The target is a bacterial molybdopterin synthase sulfur carrier subunit: MKVNVLYFAHLKTITQKKEEKIDLPNQSTLLELHQELKKKYPHFLDTPYLSAAINEAYTHFNTSLKEGDTVCFIPPVAGG

The starting binder is a nanobody, numbered sequentially along its chain: QVQLVESGGGSVQAGGSLRLSCAASGRTSSIFLMAWFRQAPGKERENVAVINVEIGSTYYAESVKGRFTISRDNAKNTVYLQMNSLKPEDTAVYYCAAFKGPPDPDDVERHVDYWGQGTQVTVSS

Co-folded model of the target and the binder:
Amino acid sequence: MKVNVLYFAHLKTITQKKEEKIDLPNQSTLLELHQELKKKYPHFLDTPYLSAAINEAYTHFNTSLKEGDTVCFIPPVAGG
Amino acid sequence: QVQLVESGGGSVQAGGSLRLSCAASGRTSSIFLMAWFRQAPGKERENVAVINVEIGSTYYAESVKGRFTISRDNAKNTVYLQMNSLKPEDTAVYYCAAFKGPPDPDDVERHVDYWGQGTQVTVSS
Repeated sequence: MKVNVLYFAHLKTITQKKEEKIDLPNQSTLLELHQELKKKYPHFLDTPYLSAAINEAYTHFNTSLKEGDTVCFIPPVAGG
Repeated sequence: QVQLVESGGGSVQAGGSLRLSCAASGRTSSIFLMAWFRQAPGKERENVAVINVEIGSTYYAESVKGRFTISRDNAKNTVYLQMNSLKPEDTAVYYCAAFKGPPDPDDVERHVDYWGQGTQVTVSS
């Protein structure tokens, strides 16, 4: 299945992209997507304070992804 | 709706080790982060370590980095703090904390949703 990942702030700098389509096994979770991105980008954020959204709604990393989902990883706010 | 129970505190000589446990019960699926804080007498409470219970990423205060390890057992809804090479300066009440959402890293304590009752750690010279 394919999902769209949007990159903002330092993640845009790290990936050199505004967005990216990622191909995943069916029933993959947001956690598995995060793990794939850490393999692809060595400096991808690995902080306990990272959160994520699917289709603009904050969600837990164990949530299953669906074909065509839009995912955003949200680093901690400025000053943090 | 979430209860946190610390255990494993006690007295130890400098250079020794202790392992703290924090068992979470209740609506534990709402927990995003867990952390350990400590408060020595007459001092402000400080964050010691943080773990994201879903992705496993951690943070450590500089004063404990390399000596303390936070870990998790999600099947038991429990986090641990392994404290090695203990110093008298580590003497404090240690508190388990849980968060329903991401805190501001510059003010982590402000965003704690649930606290444990604390467990005393005493390190004698």

All structures and binding outcomes here are computed rather than measured.

## Round 1

The binder takes L33I, E54Q, D104P and P105Y together. On the target, L33 rests against P48 and Y49, and E54 hydrogen-bonds to H60 and the F61 backbone. D104 only grazes V77 and G80, while P105 meets Y49 and P76.

The predicted effect on binding is favorable, and this variant becomes the parent, the design that subsequent mutations build on. Q54 keeps the old hydrogen bonds, and I33 retains only the target's Y49. In CDR3, Y105 extends to the target's V77 and A78 and pairs backbones with V77, while P104 and D106 also reach A78. This broader hold on the target's tail may explain the gain, though no single mutation can be credited.

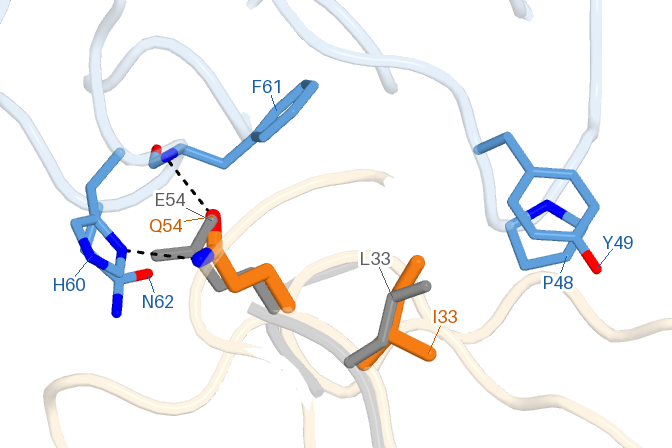
E54Q and L33I near target P48, Y49, H60 and F61, with old side chains gray, new ones orange and target residues blue. Here and below, any dashes link polar atoms that lie close in one sampled model; the text counts only contacts that most of the models share.

## Round 2

I55Y changes a CDR2 isoleucine that lies against the target's hydrophobic L31, L50 and F61.

In the modelled complex, this is an affinity-enhancing change, and it enters the parent. Y55 touches the target's H34, P48, L50 and F61 and hydrogen-bonds to the backbone at T47, P48 and L50. Tyrosine probably suits the site because its ring covers nonpolar surface while its hydroxyl reaches polar backbone groups. The gain comes despite the binder's Q54 losing its hydrogen bond to the target's H60.

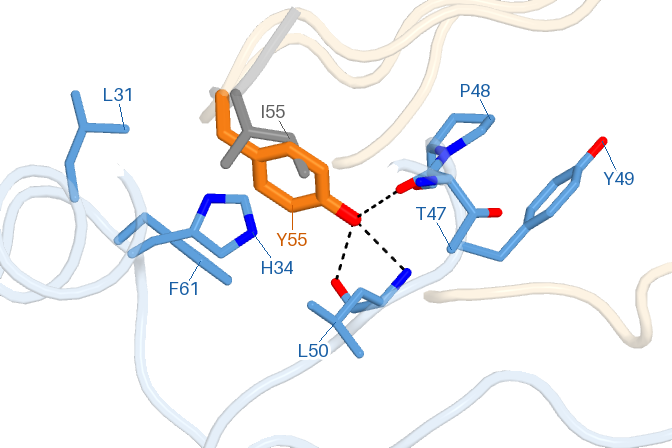
I55Y among target L31, H34, T47, P48, L50 and F61.

## Round 3

The mutations are S29F, I33L, Q54F and Y105H. On the target, S29 brushes H60, I33 touches Y49, Q54 contacts H60 and bonds to the F61 backbone, and Y105 spans Y49 and P76 through A78.

Predicted binding strength shrinks sharply, so the parent stays. F29 adds nothing, and L33 regains the target's P48. F54 loses its hydrogen bond, H105 keeps only the target's Y49, and the binder's S57 no longer rests against the target's D46. The weaker hold on the tail and the missing bond are both plausible causes.

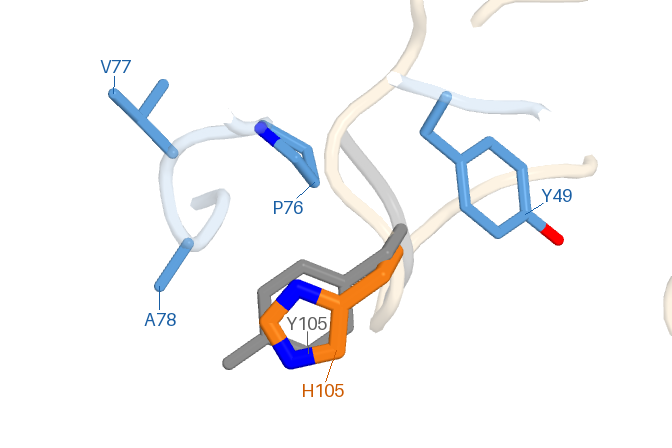
Y105H beside target Y49, P76, V77 and A78.

## Round 4

P103I replaces a CDR3 proline that leans on the target's Y49.

The mutation pushes predicted binding steeply downward and is dropped. I103 still touches that tyrosine, but the binder's V108 loses it, and the binder's P102 now meets the target's S51. These small shifts hardly explain so large a loss. Proline restricts the backbone, so it may be holding the loop in shape.

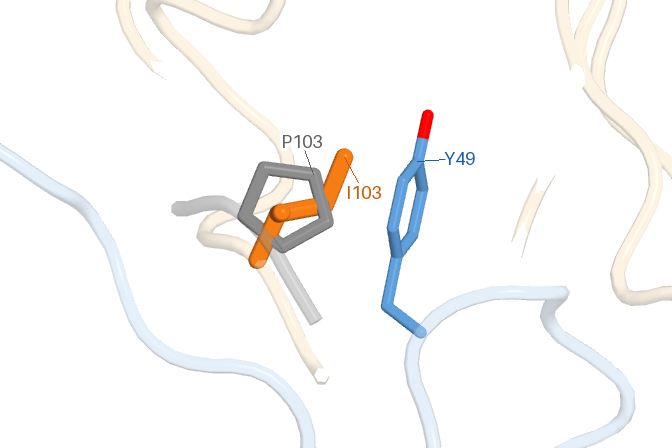
P103I next to target Y49.

## Round 5

Y55G removes the binder side chain that contacts the target's H34, P48, L50 and F61 and bonds to the nearby backbone.

Swapped into the parent, it greatly impairs computed binding and is discarded. G55 makes only faint contact with the target's L31 and F61. Glycine presumably leaves the site empty and the loop more flexible.

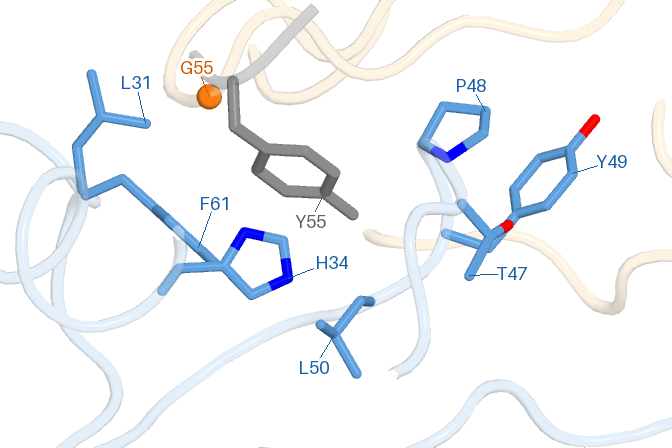
Y55G with target L31, H34, P48, L50 and F61.

## Round 6

This round combines N52A, Y55T, Y59P and P104I. The binder's N52 hydrogen-bonds to the target's P48 backbone, Y55 sits between the target's P48 and F61, Y59 touches P48, and P104 meets the target's A78 and G79.

The prediction is strongly unfavorable, and the parent stands. No reliable binding geometry emerges, so new contacts cannot be described. Three residues around the target's P48 change at once, and any of the four mutations could contribute.

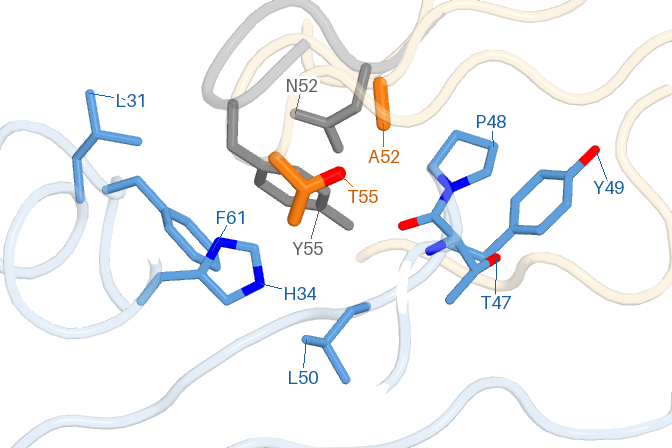
Y55T and N52A laid onto the parent's pose, near target T47, P48, L50 and F61.

## Round 7

S57H alters a CDR2 serine that hydrogen-bonds to the target's D46 and fits against D46, T47 and P48.

Histidine here is predicted to be a strongly affinity-reducing change, and it is not kept. The binder cannot be placed with confidence. One possibility is that the ring is too bulky so close to the target's loop.

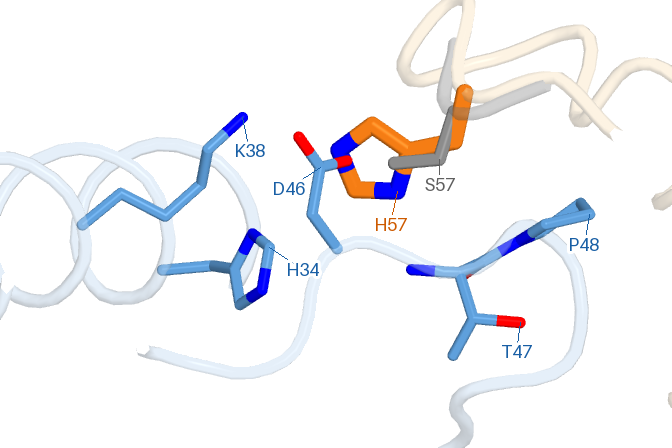
S57H near target K38, D46, T47 and P48.

## Round 8

S57K puts a long, positive side chain in place of the same serine, the partner of the target's D46.

The expected strength of binding falls markedly, leaving the parent unchanged. Yet K57 forms a salt bridge with the target's D46 and keeps the T47 and P48 contacts, so contacts alone do not explain the result. Immobilizing a flexible lysine has a cost, and the target's nearby K38 may repel it.

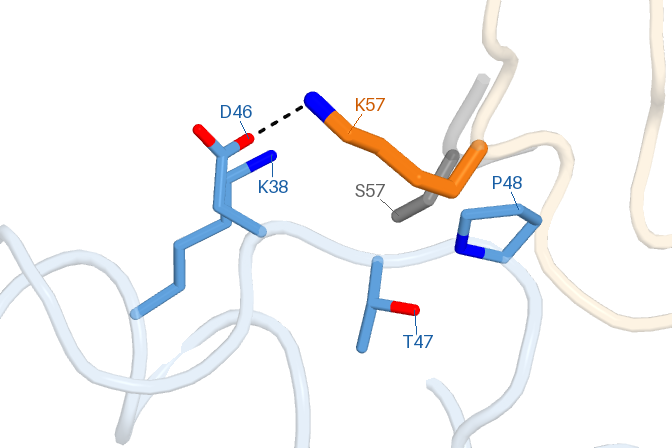
S57K with target K38, D46, T47 and P48.

## Round 9

The binder receives Q54Y, T58S, Y105L and D106S. Q54 bonds to the target's F61 backbone, and T58 skims its P48. Y105 lies along the target's Y49 and P76 through A78, while D106 touches A78 and hydrogen-bonds to the G79 backbone.

Together they drive predicted binding far downward and are set aside. The model finds no dependable arrangement. Disturbing both contact loops may be too much, but the individual effects cannot be separated.

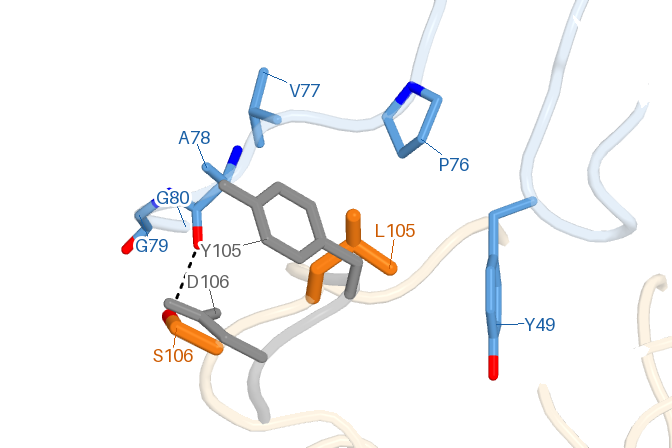
Y105L and D106S beside target Y49 and P76 through G80.

## Round 10

Here the mutations are Y55I, K100V, Y105D and D106Q. Y55 bonds to the backbone of the target's P48 loop, Y105 and D106 hold the target's tail, and K100 has no stable contact.

Placed in the parent, the set severely impairs modelled binding and is rejected. On the target, I55 touches only L31 and F61, and D105 only Y49 and G80. V100 and Q106 make no lasting contact, and the binder's P104 loses the target's G79. Undoing round 2 probably contributes, as may placing a charge beside the largely nonpolar tail.

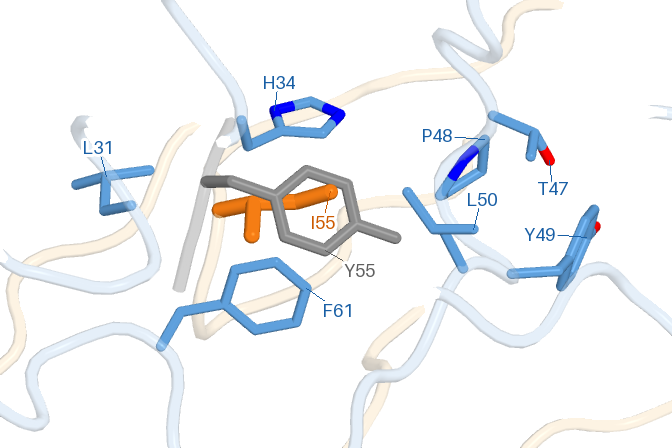
Y55I among target L31, H34, P48, L50 and F61.

## Round 11

S57D introduces a short, negative side chain where serine bonds to the target's D46 and touches T47 and P48.

The computed effect is favorable, and this variant is the new parent. D57 forms a salt bridge with the target's K38 and keeps T47, while the binder's Y105 loses the target's Y49. The attraction apparently outweighs the like charge of the target's D46 close by. Alongside histidine and lysine, this suggests the position prefers a compact residue, ideally an acidic one.

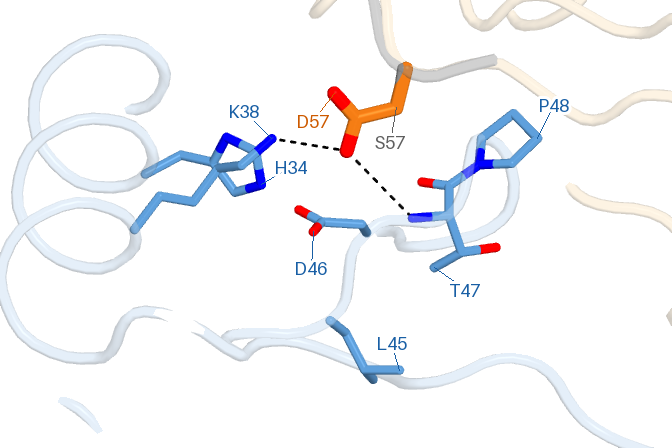
S57D with target K38, D46, T47 and P48.

## Round 12

P104W exchanges a CDR3 proline that rests on the target's G79.

Tryptophan is modelled as a strongly affinity-reducing change, and the proline stays. No trustworthy complex is obtained. The large ring may crowd the target's tail, or the loop may need proline's rigidity.

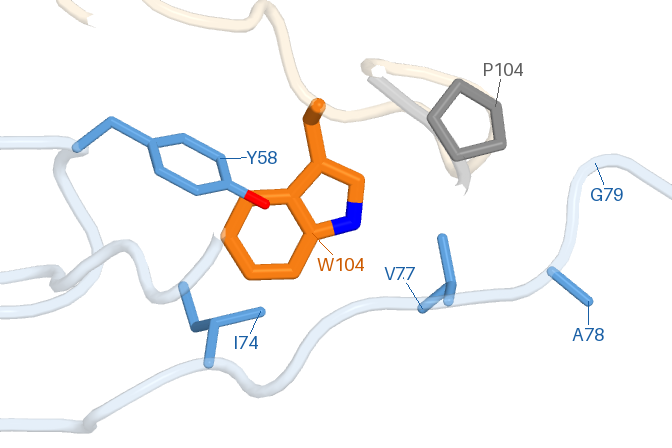
P104W laid onto the parent's pose, near target Y58, I74, V77, A78 and G79.

## Round 13

This variant carries F32L, D57G, Y59T and V108I. On the target, F32 touches S51, D57 pairs with K38, Y59 meets P48, and V108 meets Y49.

Predicted binding strength drops a long way, and the parent is retained. L32 loses steady contact and G57 loses the salt bridge, both likely costs. T59, I108 and Y105 all touch the target's Y49, and Y55 gains a bond to its backbone, but these contacts evidently do not compensate.

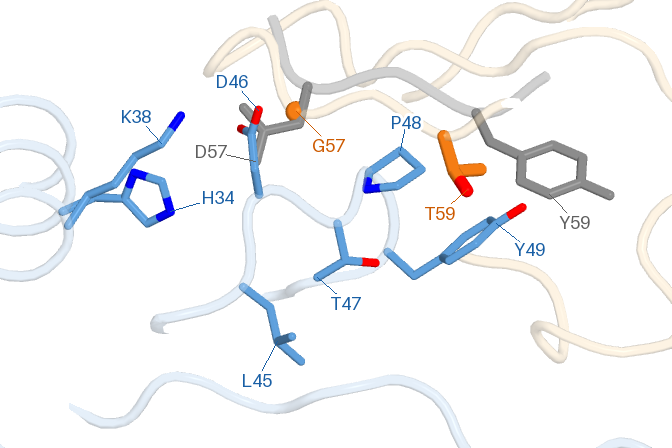
D57G and Y59T near target K38, D46, T47, P48 and Y49.

## Round 14

Y55I, D57S, P104D and Y105P restore four starting residues. In the parent, Y55 bonds to the target's P48 loop, D57 pairs with its K38, and P104 and Y105 cover its P76 through G79.

The reversions push expected binding far downward and are not adopted. I55, S57 and P105 return to their earlier contacts, D104 scarcely reaches the target's V77, and the binder's D106 loses the target's A78. The loss fits rounds 2 and 11, but leaves the CDR3 pair's share unresolved.

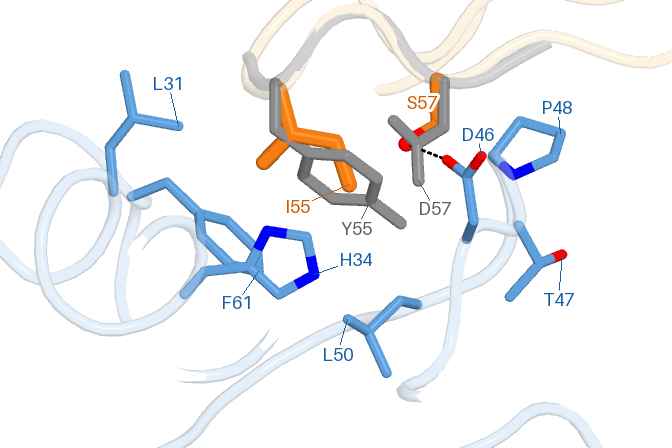
Y55I and D57S with target L31, H34, D46, P48, L50 and F61.

## Round 15

Y59I replaces a CDR2 tyrosine that lies on the target's P48.

Swapped into the parent, it leaves predicted binding about the same, so the tyrosine is kept. I59 touches the target's P48 and also Y49. Nonpolar contact seems sufficient here, with no need for a ring or hydroxyl.

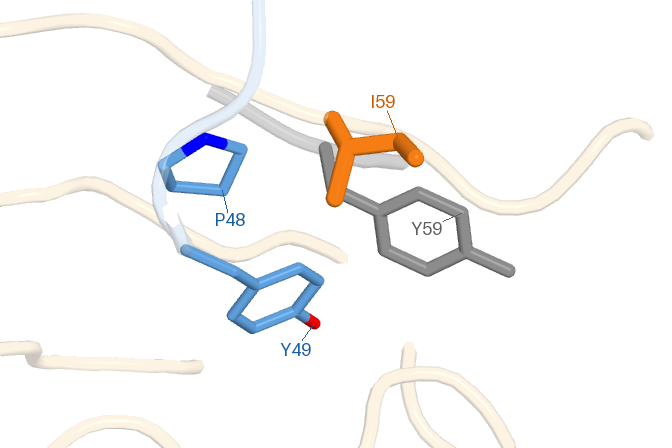
Y59I beside target P48 and Y49.

## Round 16

D106Y changes the CDR3 aspartate that touches the target's A78 and hydrogen-bonds to its G79 backbone.

The predicted effect is highly unfavorable, and the mutation is left out. The binder's placement becomes uncertain. A small polar side chain may suit this stretch of backbone better than a large aromatic one.

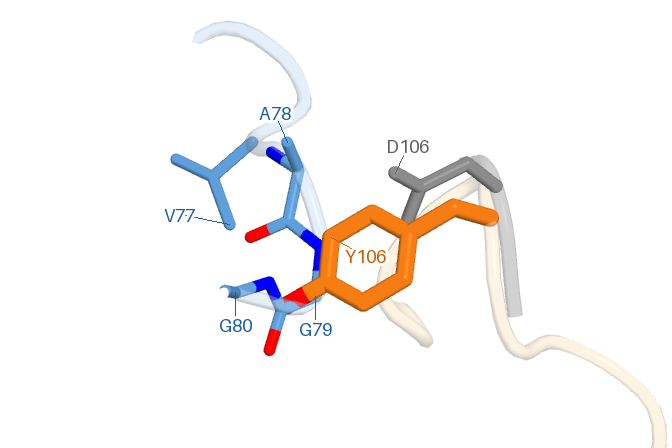
D106Y laid onto the parent's pose, beside target V77 through G80.

## Round 17

Y55W enlarges the binder's ring that sits among the target's H34, P48, L50 and F61 and carries a hydroxyl near its backbone.

This is computed to be a heavily affinity-reducing change, so the parent remains. There is no credible pose to inspect. Tryptophan is wider and lacks the hydroxyl, which suggests that the site rewards tyrosine's shape and hydrogen bonding more than aromatic bulk.

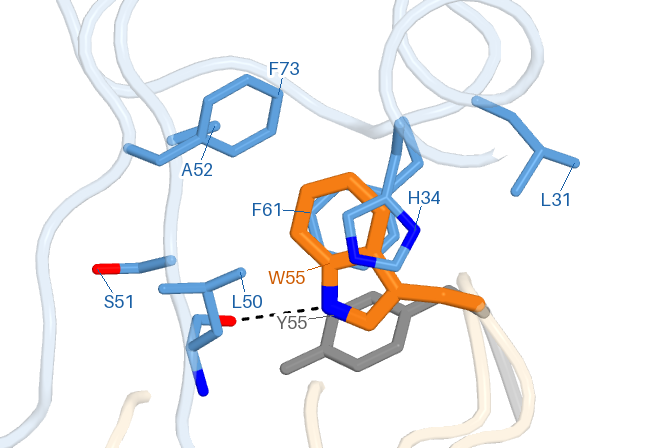
Y55W near target L31, H34, L50, F61 and F73.

## Round 18

The mutations are F32L, Y55S, Y59N and P104G. On the target, F32 touches S51, Y55 bonds to the P48 loop, Y59 lies on P48, and P104 meets G79.

Modelled binding strength shrinks greatly, and the set is discarded. No convincing complex emerges. Every replacement is smaller, and serine's hydroxyl probably cannot reach as far as tyrosine's, but no one mutation can be blamed.

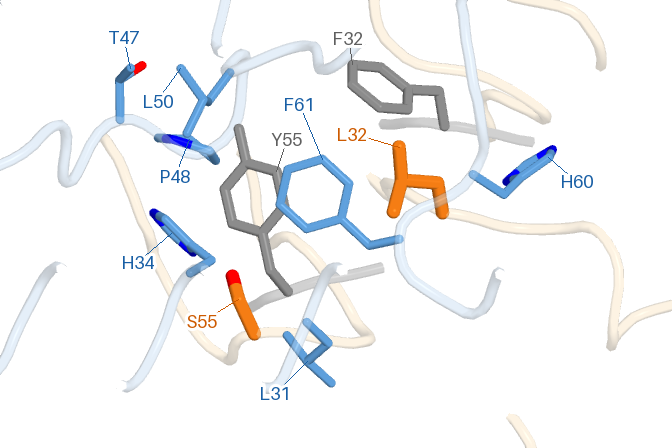
Y55S and F32L near target L31, H34, P48, L50, H60 and F61.

## The resulting design

The best design comes from round 11 and carries L33I, E54Q, I55Y, S57D, D104P and P105Y. It is predicted to bind far better than the start, with moderate confidence in the modelled interface.

Its sequence is: QVQLVESGGGSVQAGGSLRLSCAASGRTSSIFIMAWFRQAPGKERENVAVINVQYGDTYYAESVKGRFTISRDNAKNTVYLQMNSLKPEDTAVYYCAAFKGPPPYDDVERHVDYWGQGTQVTVSS

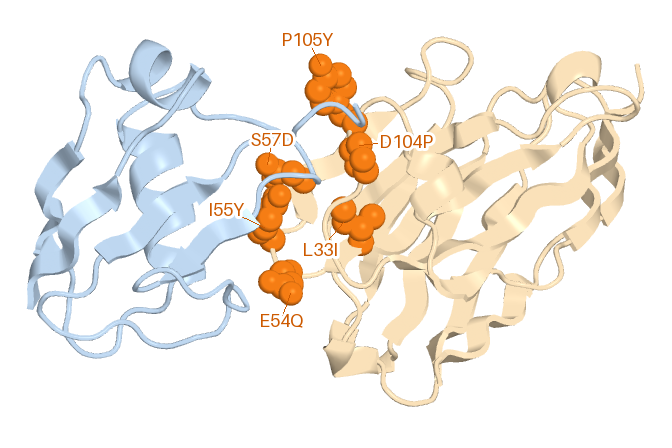
The whole final complex, with the target pale blue, the binder pale orange and side chains that differ from the start as orange spheres.

## What this target wants

The predictions favor a binder that surrounds the target's P48 and Y49 while also holding its tail. In CDR2, they favor tyrosine at 55, combining nonpolar contact with backbone hydrogen bonds, and a short acid at 57 facing the target's K38. Position 59 accepts tyrosine or isoleucine. The binder's N52 and Q54 supply further bonds to the target's backbone, and F32, I33, V50 and V108 add nonpolar contact, though none is tested alone.

In CDR3, the predictions favor prolines at 103 and 104 and aspartate at 106. Tyrosine at 105 runs along the target's P76 through A78, but its support comes only from combined mutations.

The predictions argue against glycine, isoleucine or tryptophan at 55, histidine or lysine at 57, isoleucine at 103, and the large aromatics tried at 104 and 106. Overall, they favor side chains sized to their site, and an added contact or salt bridge is not enough by itself to improve predicted binding.